# Side-chain replacements in a minibinder for a bacterial CBS domain-containing protein

The target is a bacterial CBS domain-containing protein.

Target sequence: MLFRKRAWDLMRDDFATVDEAASLAEAVRALRASQKKAPENNVVLVMGKSGGKDVLKGVVSVWTVLAALDENVLRDPELKVAREGDFDKAFARASAVCTHTPLDTHMEPDVPTLKPNDPMPVVLELFLRRRRGWAVVQENGKVLGVILVADLYRELSGDIAAAL

Starting minibinder: HEFDYADIYEAFREIARAVAADDPSAEELIDRKVAELERRAPPEQVRDFDESLTEESFERQVERHGGSGASRRRARRLYRRLKRLLRRILR

All structures and binding effects described here are computed, and none has been tested by experiment.

## R13L

What happens when leucine replaces Arg13 in the binder's first helix? The design is predicted to bind much worse. Arginine forms a salt bridge with target Asp13 and a hydrogen bond to the backbone of target Leu144. Leucine's side chain can do neither, which may explain why no reliable bound arrangement emerges.

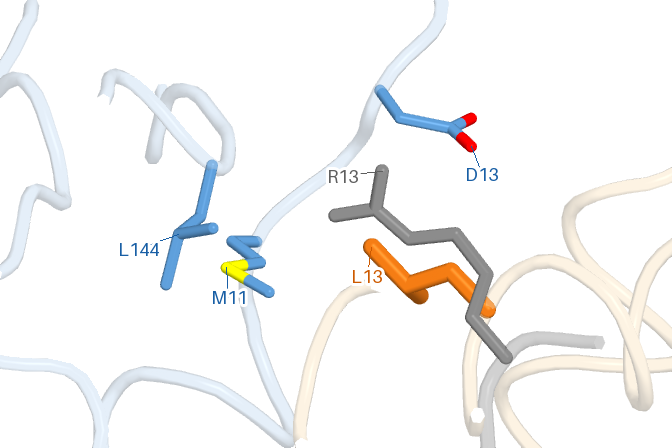
R13L beside target Met11, Asp13 and Leu144, with the old side chain in gray, the new one in orange and target residues in blue. In every panel, a dashed line is a polar contact in that particular model; the text goes by what most predictions agree on, which may be fewer bonds.

## Y5L

How does leucine fare in place of Tyr5, in the same helix? It is predicted to diminish binding. Tyrosine rests against target Trp8, Pro116 and Asn117 and hydrogen-bonds to Trp8 and Asn117, while leucine touches only target Glu139. Binder Tyr9 picks up contacts with Pro116 and Asn117, apparently without making up the loss.

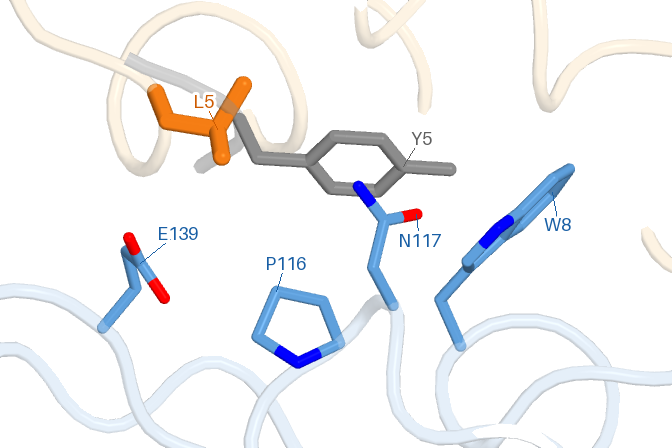
Y5L with target Trp8, Pro116, Asn117 and Glu139.

## R13N

What about a polar residue, asparagine, at binder position 13? Predicted binding drops sharply, and the complex cannot be modeled with confidence. Asparagine can donate hydrogen bonds, but it probably lacks the reach and charge to engage target Asp13 and the Leu144 backbone as arginine does.

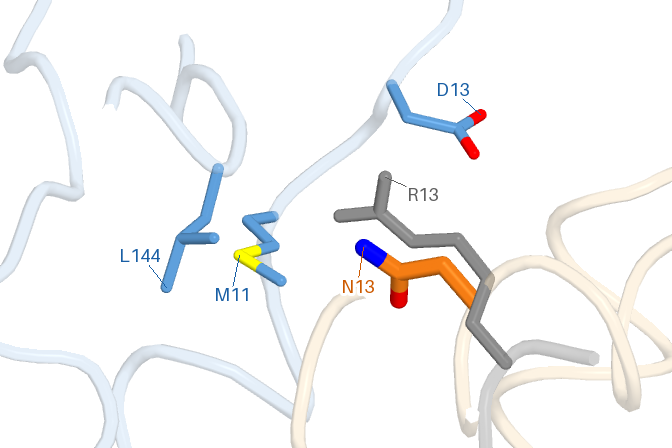
R13N with target Met11, Asp13 and Leu144.

## Y5I

Can isoleucine stand in for binder Tyr5? This design is predicted to bind worse. Like leucine, isoleucine meets only target Glu139, giving up Trp8, Pro116 and Asn117. Nearby, binder Asp4 trades its hydrogen bond to target Asn140 for a salt bridge with target Lys142. Hydrophobicity alone seems insufficient at position 5.

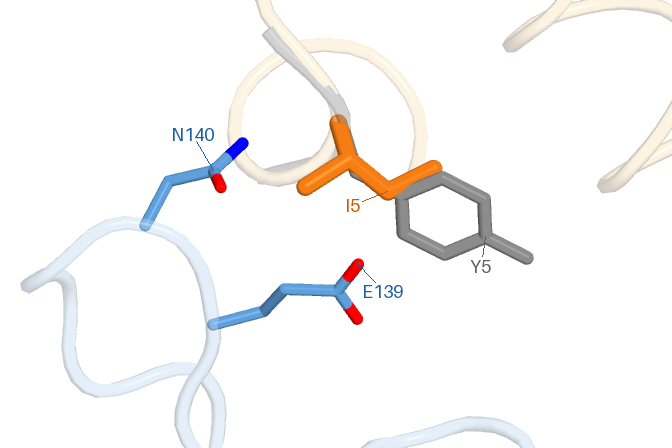
Y5I with target Glu139 and Asn140, the old binder laid onto the new pose.

## E38A

What does trimming Glu38 to alanine do in the binder's second helix? It is predicted to boost binding, and this design becomes the current lead. Neither residue has a lasting contact with the target, so the contacts do not explain the gain. Alanine favors helices, but an effect on the binder's fold is only a guess.

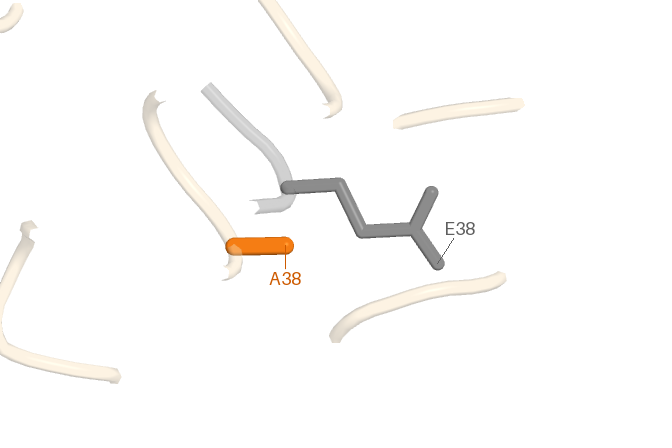
E38A, with no target residue close enough to draw.

## R60Y

How does the current lead respond to tyrosine in place of Arg60, in its fourth helix? It is predicted to bind far worse, with no dependable placement on the target. Arginine forms a salt bridge with target Asp9, despite lying near the like charge of target Lys5. Losing that bridge or adding a bulky ring could account for the drop.

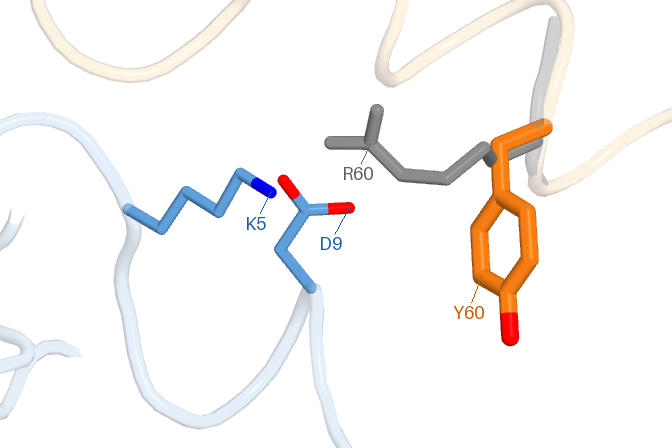
R60Y with target Lys5 and Asp9, the variant laid onto the earlier design's pose.

## R13Q

Where does glutamine at binder position 13 leave the design? It is predicted to diminish binding greatly. In the current lead, Arg13 hydrogen-bonds to the backbone of target Leu144, whereas glutamine keeps no consistent hold on the target. Salt bridges from binder Arg17 to target Asp13 and binder Asp48 to target Arg6 also disappear. All three replacements so far suggest that this position needs arginine's length and charged tip.

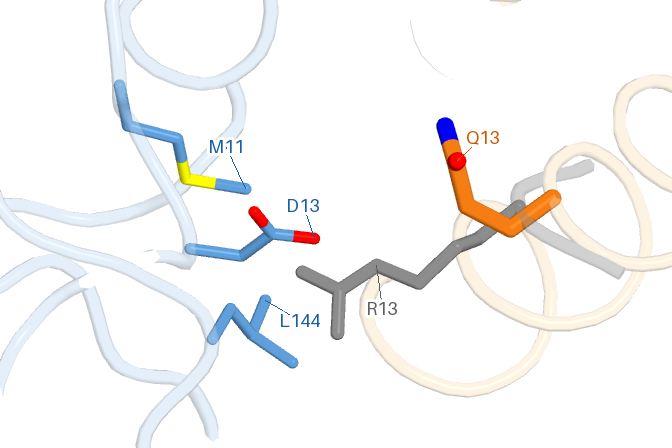
R13Q with target Met11, Asp13 and Leu144.

## Y5W

What if binder Tyr5 becomes a larger aromatic, tryptophan? The model predicts worse binding. Tryptophan leaves the patch formed by target Trp8, Pro116 and Asn117 and lies against target Glu139, just as leucine and isoleucine do. The patch appears to suit tyrosine's particular shape, and perhaps its hydroxyl.

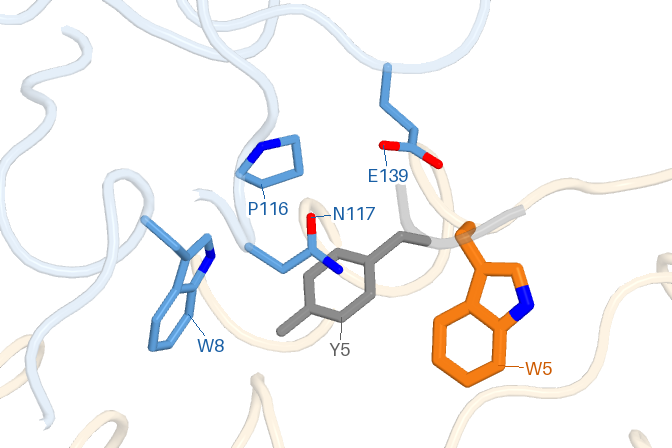
Y5W with target Trp8, Pro116, Asn117 and Glu139.

## A6H

What comes of putting histidine at Ala6 in the binder's first helix? The design is predicted to bind much worse, and its position on the target becomes uncertain. Alanine sits against target Leu144 while its backbone hydrogen-bonds to target Glu139. So close an approach probably leaves too little room for a ring.

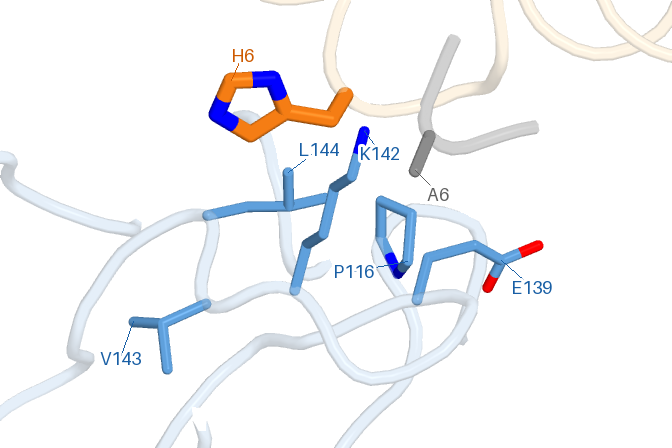
A6H with target Pro116, Glu139, Lys142, Val143 and Leu144.

## D7E

Does it matter if the neighboring Asp7 is lengthened to glutamate? It does: this step is predicted to diminish binding. Aspartate forms a salt bridge with target Lys142, and glutamate finds no regular partner. The charge is unchanged, so the extra methylene likely misplaces the carboxylate or leaves it too mobile.

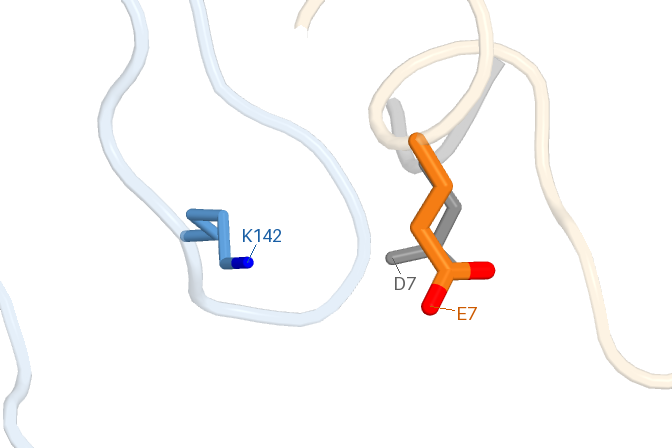
D7E with target Lys142.

## Q61K

How does lysine compare with Gln61 in the binder's fourth helix? It is predicted to boost binding substantially, and the current lead now carries both E38A and Q61K. Glutamine touches target Trp8 and hydrogen-bonds to its backbone. Lysine keeps those interactions, leans on target Asp9, and adds hydrogen bonds to the backbones of target Asp9 and Met11. Its long, flexible chain and charged amine seem well matched to this cluster of carbonyl oxygens.

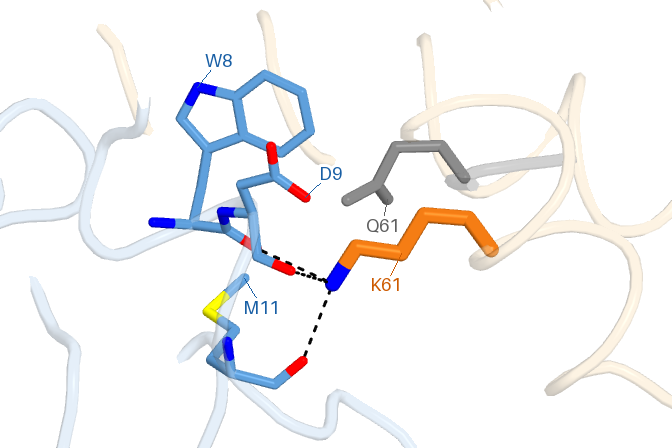
Q61K with target Trp8, Asp9 and Met11.

## F49V

What follows when Phe49, in the binder's third helix, shrinks to valine? Binding is predicted to be far worse. Phenylalanine nestles against target Trp8, a contact valine does not keep. The binder also shifts, and its Tyr5 loses touch with target Trp8, Pro116 and Asn117. The phenyl ring may therefore help seat the whole interface.

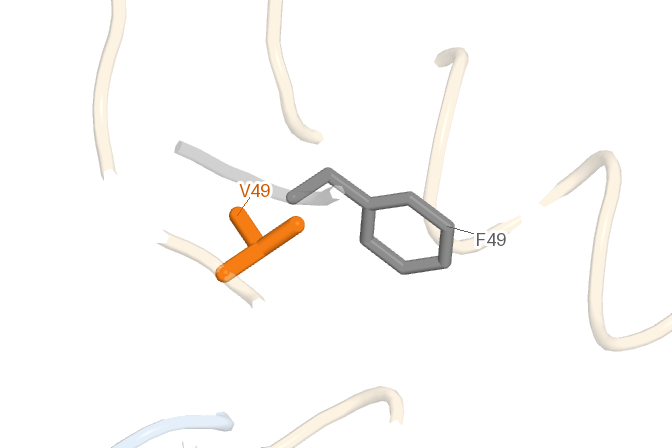
F49V with the old binder laid onto the new pose and no target residue close enough to draw.

## E10L

What is the effect of leucine in place of Glu10 in the binder's first helix? The design is predicted to bind better, so E10L joins the current lead. Both side chains lie against target Leu144, but a hydrocarbon is plausibly a better neighbor for it than a carboxylate. Binder Tyr9 now reaches Leu144 too, and binder Lys61 gains a salt bridge with target Asp13.

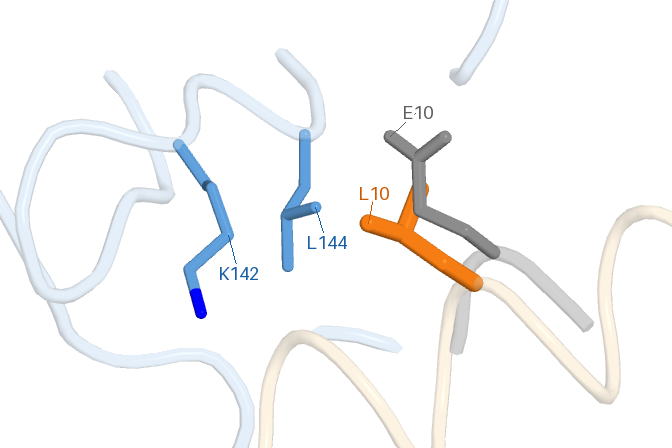
E10L with target Lys142 and Leu144.

## D4W

How does tryptophan do at Asp4, in the loop before the binder's first helix? It is predicted to diminish binding severely, leaving no trustworthy model of the complex. Although aspartate sits against the like-charged target Glu139, it hydrogen-bonds to target Asn140 and forms a salt bridge with target Lys142. Tryptophan removes the charge and probably crowds this polar spot.

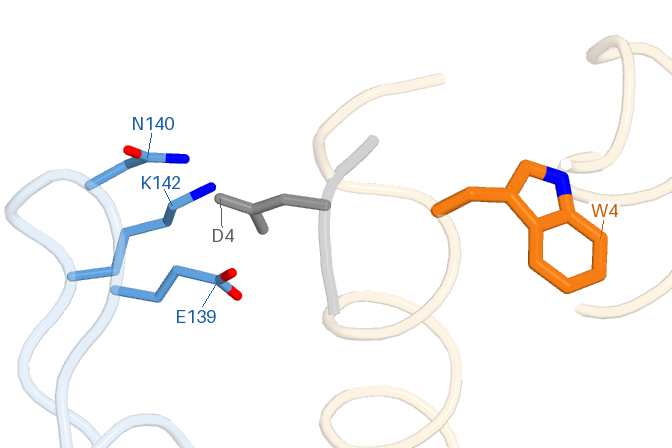
D4W with target Glu139, Asn140 and Lys142, the variant laid onto the earlier design's pose.

## G66S

What changes when serine replaces Gly66, in the loop after the binder's fourth helix? Predicted binding stays about the same, and the current lead keeps glycine. Neither residue engages the target consistently, and the loop appears to tolerate a small side chain.

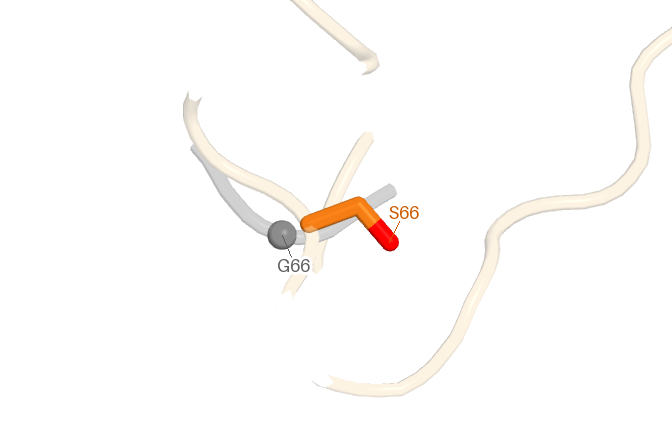
G66S, with no target residue close enough to draw.

## D7A

And if binder Asp7 is shortened to alanine? The design is predicted to bind worse. Aspartate both touches target Lys142 and pairs with its charge, and alanine loses both interactions. The salt bridges from binder Arg13 to target Asp13 and binder Asp48 to target Arg6 also go. Together with D7E, this suggests that position 7 needs both a negative charge and the right length.

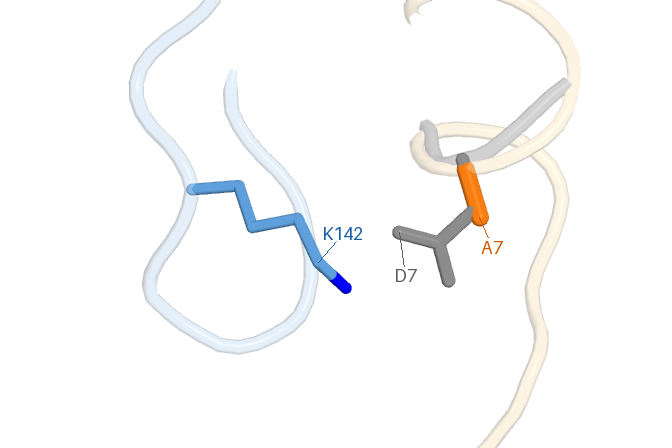
D7A with target Lys142.

## L10M

How does methionine compare with the binder's Leu10? It is predicted to bind about equally well, so leucine stays. Methionine preserves the contact with target Leu144 and adds one with target Lys142, to no evident benefit. Either hydrophobic side chain seems to serve.

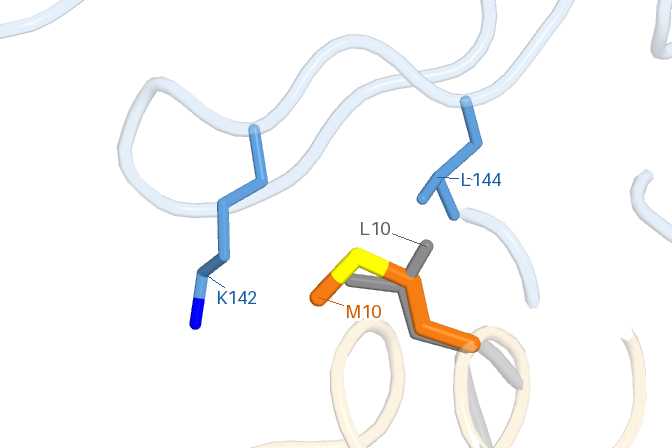
L10M with target Lys142 and Leu144.

## The resulting design: E10L, E38A and Q61K

The best design overall combines E10L, E38A and Q61K. It is predicted to bind much better than the starting minibinder, and its interface is modeled with confidence.

Final sequence: HEFDYADIYLAFREIARAVAADDPSAEELIDRKVAELARRAPPEQVRDFDESLTEESFERKVERHGGSGASRRRARRLYRRLKRLLRRILR

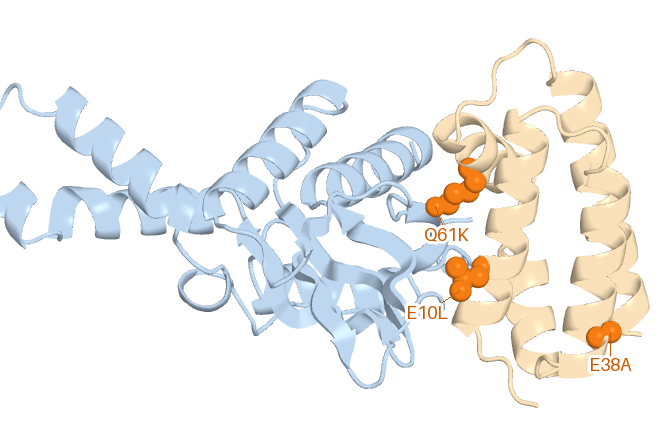
The whole final complex, with the target in pale blue, the binder in pale orange and the side chains that differ from the start as orange spheres.

## What this target wants from a binder

The predictions favor aromatic side chains around target Trp8, supplied by binder Tyr5, Tyr9 and Phe49. Tyr5 also covers target Pro116 and Asn117, where leucine, isoleucine and tryptophan all fail to follow it. Beside target Leu144, they favor a small residue at binder position 6, such as alanine, and leucine or methionine at position 10.

The preferred charges fall into two groups. Binder Asp4 and Asp7 face target Lys142, while binder Arg13, Arg60 and Lys61 meet target Asp9, Asp13 and exposed backbone groups. Away from the interface, alanine is favored over glutamate at binder position 38, for reasons the contacts do not reveal.

The models argue against bulky rings at binder positions 4, 6 and 60, shrinking Phe49, giving Arg13 a shorter neutral replacement, and changing the length or charge of Asp7. Nearby like charges are not by themselves a reason to replace a residue: Asp4 and Arg60 each have such a neighbor, yet each also forms a salt bridge and is predicted to bind much better than the aromatic tried in its place.